The target is cell wall mannoprotein 1 from the fungus Aspergillus, or possibly one domain of it. Its binding site spans two mostly helical stretches that mix hydrophobic and polar side chains. All structures and binding outcomes here come from computation, not experiment.

Target sequence: MLAKHVLAVLLSVGASAIPFDKRDASAVLADFGTLSTDLSALGSAISSFDGTLNGALAVQQKEGVVETTLKQTVSDVKASTAFSAADSTSVTNAVTGLEPNIVTVLNDLVSKKSGFDSAGVTSVVVSDLNSLHGLTGQLSTELQAKVTSGDASTISAEAARLDAEYQKAIAAFS

The starting binder is a 66-residue minibinder: EDELEEEEELIEERMKEAEEMMEKMEAGGMTDEDSKKQYEIMKVLLEKFKKGMKDLKELKKKREEQ

Structure prediction before any mutation:
Amino acid sequence: MLAKHVLAVLLSVGASAIPFDKRDASAVLADFGTLSTDLSALGSAISSFDGTLNGALAVQQKEGVVETTLKQTVSDVKASTAFSAADSTSVTNAVTGLEPNIVTVLNDLVSKKSGFDSAGVTSVVVSDLNSLHGLTGQLSTELQAKVTSGDASTISAEAARLDAEYQKAIAAFS
Amino acid sequence: EDELEEEEELIEERMKEAEEMMEKMEAGGMTDEDSKKQYEIMKVLLEKFKKGMKDLKELKKKREEQ
Repeated sequence: MLAKHVLAVLLSVGASAIPFDKRDASAVLADFGTLSTDLSALGSAISSFDGTLNGALAVQQKEGVVETTLKQTVSDVKASTAFSAADSTSVTNAVTGLEPNIVTVLNDLVSKKSGFDSAGVTSVVVSDLNSLHGLTGQLSTELQAKVTSGDASTISAEAARLDAEYQKAIAAFS
Repeated sequence: EDELEEEEELIEERMKEAEEMMEKMEAGGMTDEDSKKQYEIMKVLLEKFKKGMKDLKELKKKREEQ
């Protein structure tokens, strides 16, 4: 007769009530959320590329935002102390969750190769791929130094897969 | 060989176009933050075109040496 129990699955309680090192993980997690948004916006600009210099400007604007967020993320990871086991899991899940976003952008670039080539902007795309490749690798290296050894192995495996995807994309434009 | 010559011509055209657009942006005054950001991004594009031209000319030189 009484109302049923409602099992509420409470999402993670905020890091703001936890030790200083969890606050550092919160900044890195926020950076990953921003990076996901930035990668999506870049993908949209690539999809909309119209073959003009103004179109290249639009793509470069979004690519620049991705680079800025990647640099901020690297900086925040470097400034963090080693993550707790719980934070290590959260950070590792977040960064591995970004892999599809990165791969989608790389595939979008390759799918638009003929348009970029015809527009004379191949050198811009190659430059962007090299920059993103380097920053993505740097982020992976810095994360591996702060997470648990098991999570470092997971991130290392992701880094290897992404390295292959970057090399494939760069080769497609070479 | 003809592909490299066509690519060189396209890059030259993009560089001239970028320089002309930057001149127009300068003449327009760049009075707000969006205009200033677009100008800076165009500068970045121009530098990437210049690097691409340099790399292409080096590739052409290597192929001529073979």

The binder faces the site with two helices. Substitutions always belong to the binder, and the contact partners named, from around L53 to D128, belong to the target. Each candidate is built from and compared with the baseline, the best design so far.

## Candidate 1

Binder I41 touches target L57, Q60 and Q61, and M42 touches L53 and L57. Do I41T and M42A raise binding?

They don't; predicted binding is about flat, and the baseline stays. T41 keeps the same partners. A42 only grazes L57, but binder M21 now reaches it, perhaps compensating.

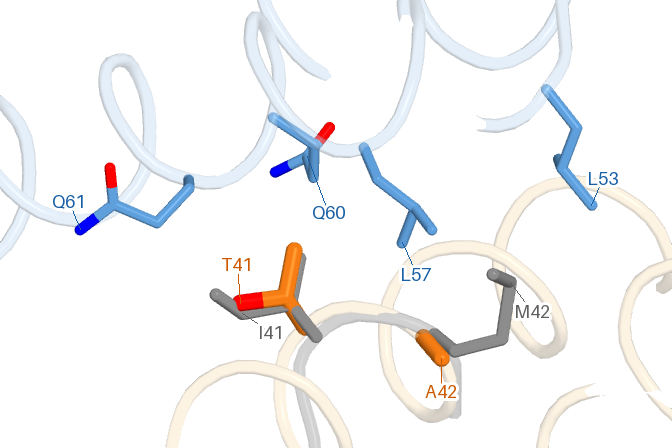
I41T and M42A near target L53, L57, Q60 and Q61, with old side chains gray, new ones orange and target residues blue. Dashes in these pictures mark polar contacts in a single prediction; the description keeps to bonds found in a majority of the models.

## Candidate 2

Binder Q38 meets L57; L45 meets A56, L57, Q60 and V124; F49 meets L53, V121 and V124. How would binding shift with Q38L, L45M and F49L?

It would likely weaken sharply. L38 hardly reaches L57, M45 adds L53, and L49 keeps only V124. Hydrophobic contact thins overall, but no single substitution can be blamed.

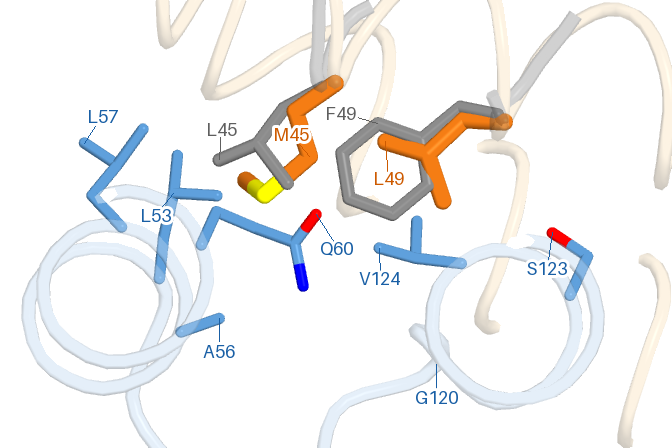
L45M and F49L near target L53, A56, L57, Q60 and V124.

## Candidate 3

Binder I41 and L45 both rest against L57 and Q60. Do I41T and L45M strengthen the binder's hold?

No, predicted binding gets much weaker. Both keep their partners, so contacts don't explain it. Since I41T was tolerated earlier, suspicion falls on methionine, which is more flexible than leucine.

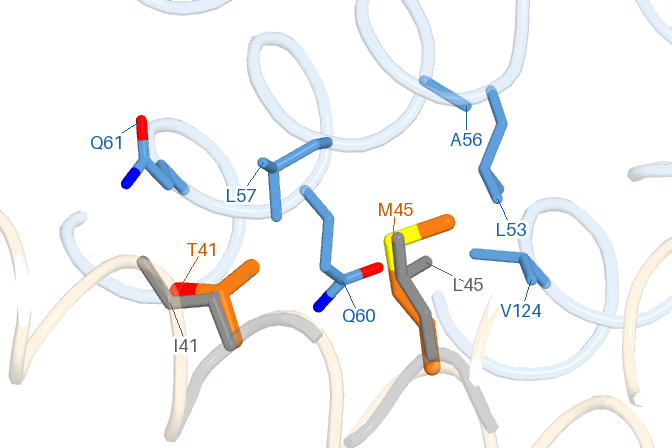
L45M and I41T near target L57, Q60, Q61 and V124.

## Candidate 4

Binder R14 hydrogen-bonds to the A119 backbone, E17 touches L53, and K48 hydrogen-bonds to Q60 and forms a salt bridge with D128. Does the R14F, E17Y, K48A variant gain or lose affinity?

It is predicted to lose a great deal, and cannot be placed reliably on the target. Removing the polar links at both 14 and 48 is a plausible cause.

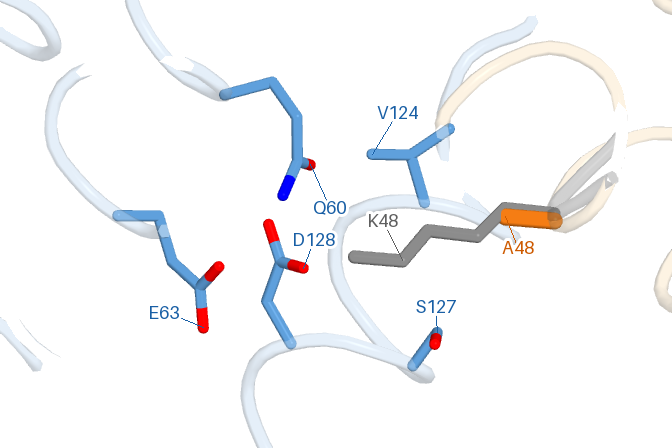
K48A, overlaid on the earlier pose, near target Q60, E63 and D128.

## Candidate 5

Binder K37 has no lasting partner, while L45 touches A56, L57, Q60 and V124. Is binding enhanced by K37I and L45M?

No, predicted binding is greatly diminished. I37 brushes Q61, and M45 loses V124. The repeated drop with methionine suggests that leucine's branched shape fits better here.

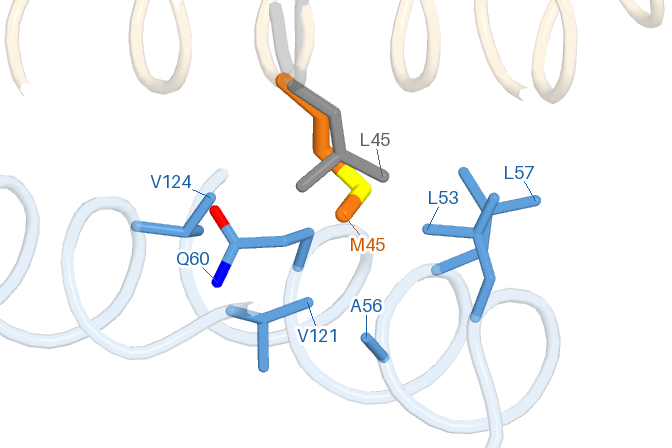
L45M near target A56, L57, Q60 and V124, with the old binder overlaid on the new pose.

## Candidate 6

Binder I41 touches L57, Q60 and Q61, V44 grazes Q60, and F49 meets L53, V121 and V124. Say whether I41T, V44T and F49L raise binding.

They do in the prediction, and this becomes the baseline. T41 keeps its partners, T44 has no steady one, and L49 holds V121 and V124. Binder L45 trades L57 for L53, and K48 gains a salt bridge with E63. The smaller residue at 49 may let the helix settle differently, though the credit is shared.

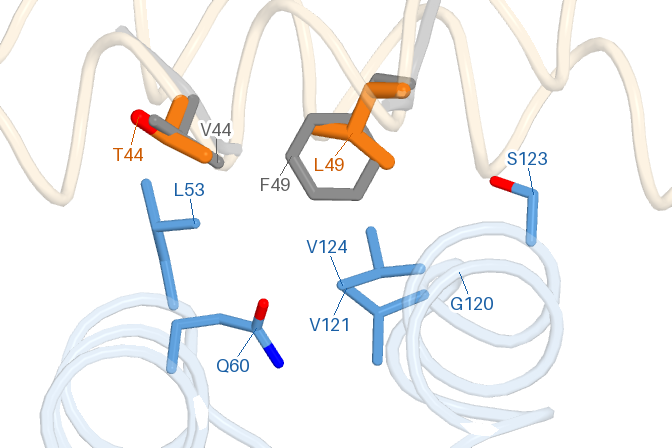
F49L and V44T near target L53, Q60, V121 and V124.

## Candidate 7

Binder I11 grazes G120, R14 lies along A119 to V121, and L49 covers V121 and V124. How would binding shift with I11A, R14Y and L49K?

It would likely weaken greatly, with no dependable placement. Lysine brings charge against the target's valines, and tyrosine may crowd the G120 loop.

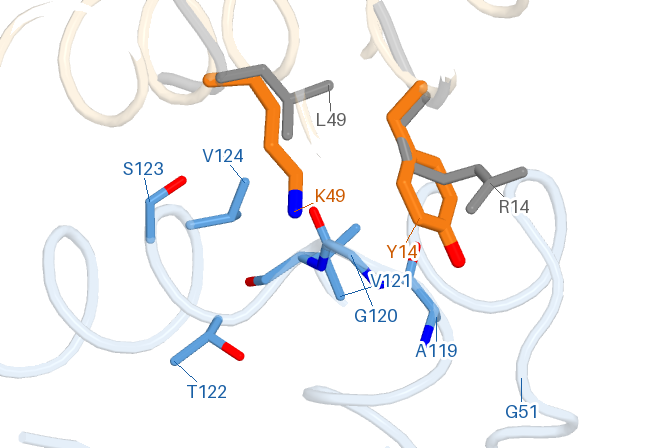
R14Y and L49K, overlaid on the earlier pose, near target A119 to V124.

## Candidate 8

Binder M21 touches L53, and L49 touches V121 and V124. Do M21W and L49K strengthen the hold?

No, predicted binding is far weaker, and the arrangement is uncertain. Charge at 49 is again a suspect, although tryptophan's bulk could also interfere.

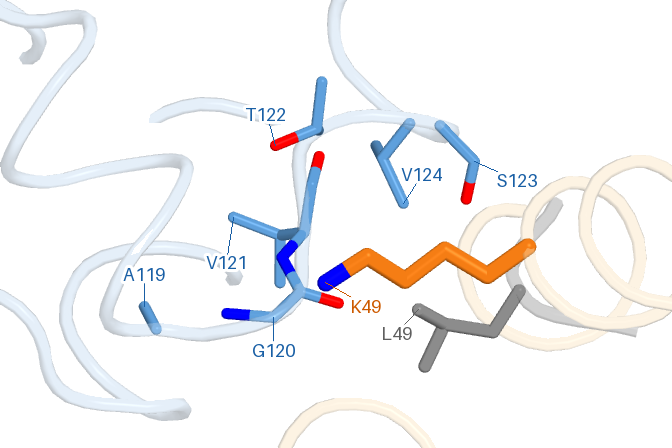
L49K, overlaid on the earlier pose, near target V121 and V124.

## Candidate 9

Binder A18 only brushes L53, and K37 only brushes Q61. Does the A18L, K37I variant gain or lose affinity?

It gains predicted affinity and becomes the baseline. L18 reaches L57, I37 settles against Q61, and binder L45 regains L57, while E17, M42 and L45 lose L53. Better hydrophobic cover around target L57 may explain the gain.

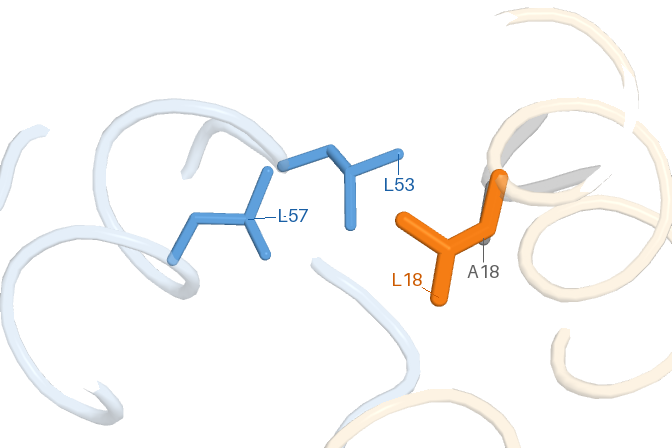
A18L near target L53 and L57.

## Candidate 10

Binder R14 touches A119 and G120, L49 touches V121 and V124, and G52 grazes S123. Is binding enhanced by R14W, L49E and G52A?

No, predicted binding falls steeply, and the binder sits differently. W14 moves to L57, while E49 and A52 find no steady partner. Glutamate probably suits the valines no better than lysine does.

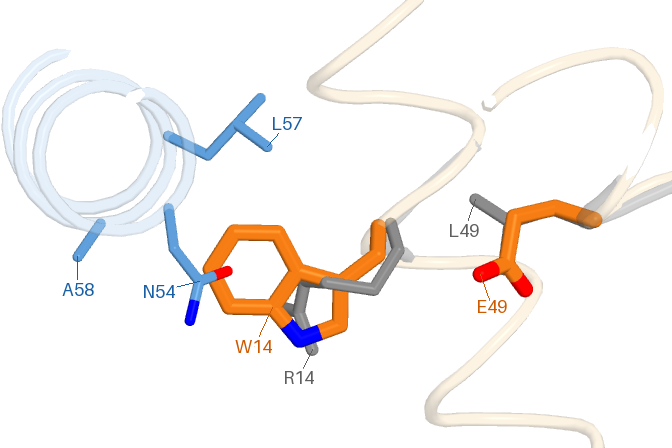
R14W and L49E with target N54, L57 and A58, the old binder overlaid on the new pose.

## Candidate 11

Binder I11 skims G120 and S123, and M42 touches L57. Do I11V and M42A raise binding?

They don't; predicted binding is roughly level, so neither is kept. V11 skims G120, A42 skims L57, and binder M21 picks up L53 and L57. A long side chain at 42 again seems dispensable.

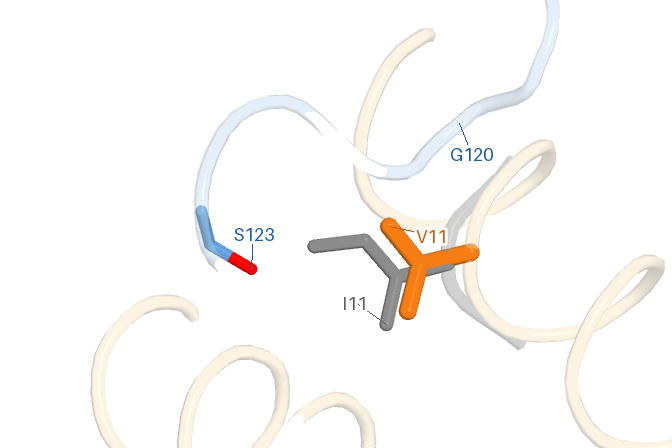
I11V near target G120 and S123.

## Candidate 12

Binder R14 meets A119 and G120, L18 meets L57, and L45 meets L57, Q60 and V124. How would binding shift with R14F, L18A and L45M?

It would likely weaken markedly. F14 finds L53, A56 and V121, but both A18 and M45 leave L57, and binder K48 loses its bridge to E63. Those losses may outweigh the ring's new contacts.

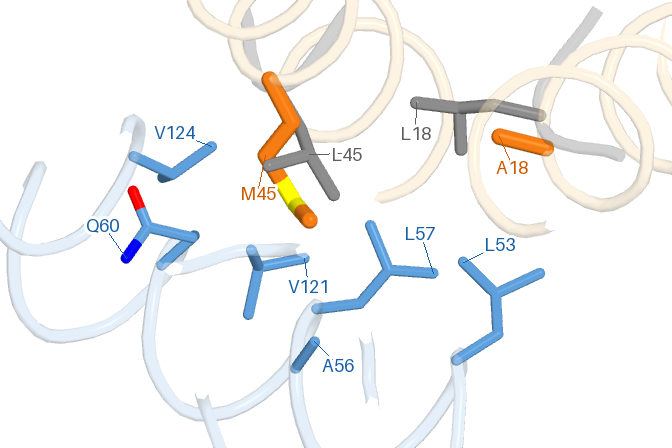
L45M and L18A near target L53, A56, L57 and V124.

## Candidate 13

Binder I11 skims G120 and S123, R14 touches A119 and G120, and E23 has no regular partner. Do I11V, R14M and E23K strengthen the hold?

Yes, predicted binding strengthens, giving a new baseline. V11 rests on G120, M14 spans L53, A119 and V121, and K23 stays off the target. Binder E17 and M21 gain L53, though L18 leaves L57 and I37 leaves Q61. Methionine may fit this hydrophobic patch better than arginine, but it is not tested alone.

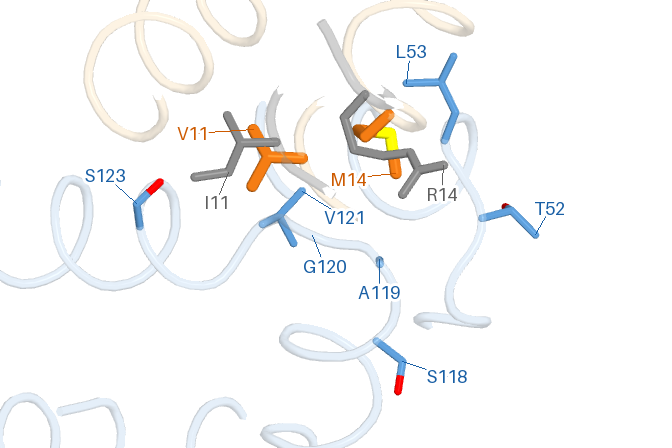
R14M and I11V near target L53, A119, G120 and V121.

## Candidate 14

Binder T41 touches L57, Q60 and Q61, and L45 touches L57 and V124. Does the T41V, L45H variant gain or lose affinity?

It loses much of its predicted affinity, and its position is unresolved. Valine resembles both residues already tolerated at 41, so histidine's polar ring is the likelier cause.

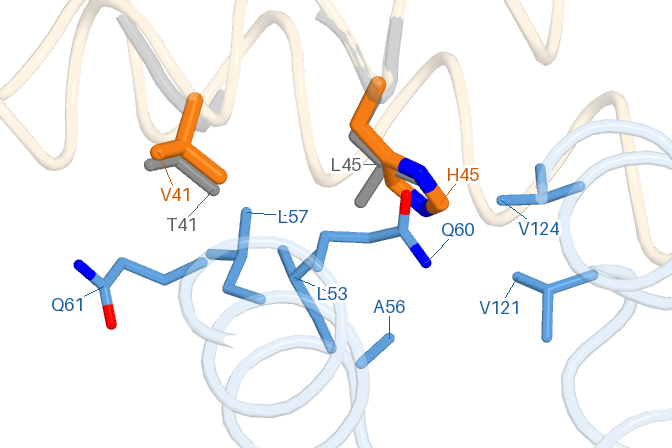
L45H and T41V, overlaid on the earlier pose, near target L57, Q60, Q61 and V124.

## Candidate 15

Binder V11 meets G120, M14 meets L53, A119 and V121, and L49 meets V124. Is binding enhanced by V11S, M14Y and L49N?

No, predicted binding is strongly diminished, with no trustworthy placement. All three add polar groups, which probably suit these nonpolar surfaces poorly.

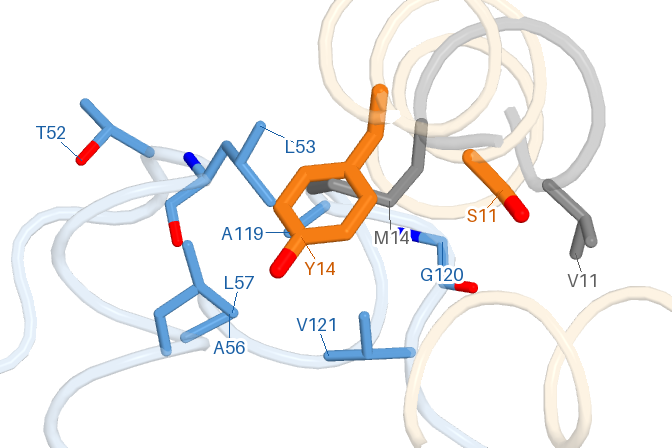
M14Y and V11S, overlaid on the earlier pose, near target L53, A119, G120 and V121.

## Candidate 16

Binder L10 touches S118, V11 touches G120, and L49 touches V124. Say whether L10Q, V11A and L49R raise binding.

They don't; they lower predicted binding substantially. The binder adopts another pose, in which none of the three holds a contact. Lost hydrophobic surface and charge at 49 may both contribute.

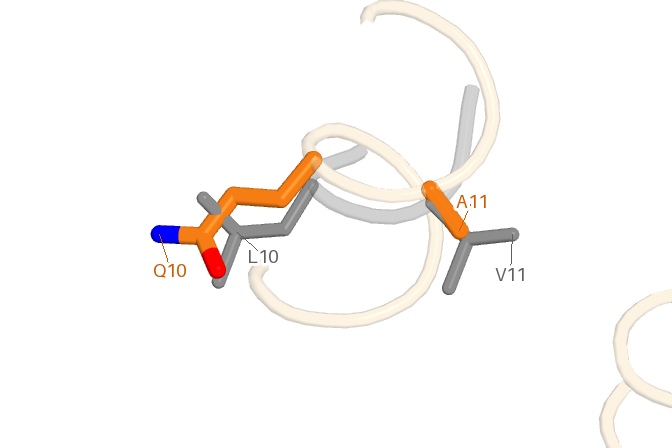
L10Q and V11A, the old binder overlaid on the new pose, with no target residue close enough to draw.

## Candidate 17

Binder L18 meets L53, L45 meets L57 and V124, and K48 bonds with Q60, E63 and D128. How would binding shift with L18F, L45F and K48H?

It would likely weaken severely, and no clear arrangement emerges. The phenylalanines may be too bulky, and histidine lacks lysine's reach and dependable charge.

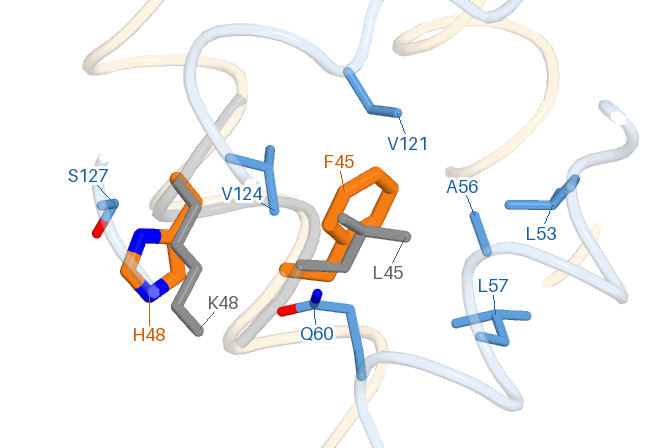
K48H and L45F, overlaid on the earlier pose, near target L57, Q60 and V124.

## Candidate 18

Binder E17 and L18 touch L53, while K48 bridges E63 and D128. Do E17G, L18E and K48R strengthen the hold?

No, predicted binding is much weaker, and the placement is unreliable. Glycine can destabilize a helix, and glutamate puts charge beside L53. Arginine keeps the positive charge and may not be responsible.

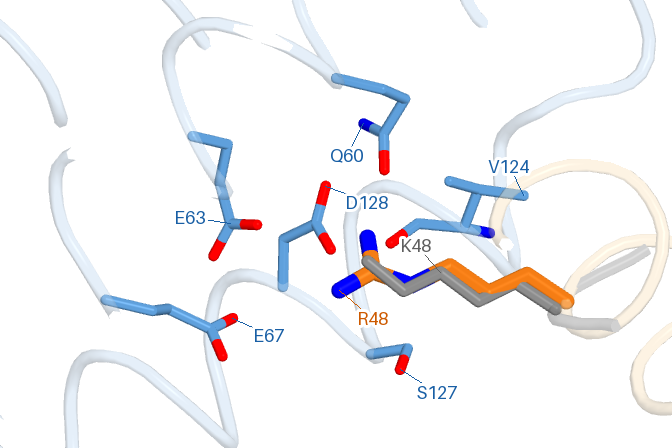
K48R, overlaid on the earlier pose, near target Q60, E63 and D128.

## What the target wants

The best design is candidate 13, carrying I11V, R14M, A18L, E23K, K37I, I41T, V44T and F49L. It is predicted to bind far better than the start, with a confidently modelled interface.

Final sequence: EDELEEEEELVEEMMKELEEMMKKMEAGGMTDEDSKIQYETMKTLLEKLKKGMKDLKELKKKREEQ

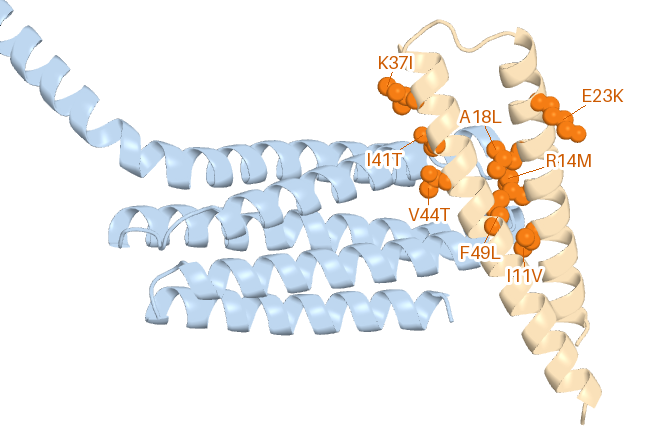
The final complex, with the target pale blue, the binder pale orange and side chains changed from the start as orange spheres.

The predictions favor medium-sized, nonaromatic hydrophobic side chains over the target's nonpolar patch. On the binder's first helix, L10 and V11 meet target S118 and G120, while M14, E17, L18 and M21 gather around L53. On the second, L45 spans target L57 and V124, and L49 covers V124. Beside them, binder K48 supplies a long, positively charged side chain for Q60, E63 and D128. Position 41 accepts threonine or isoleucine, and 42 tolerates alanine.

The predictions disfavor aromatic rings at binder position 14, charged or polar residues at 49, and the tested replacements for L45 and K48. Every candidate with such a change fares far worse, although each also carries other substitutions, so these remain inferences from recurring patterns.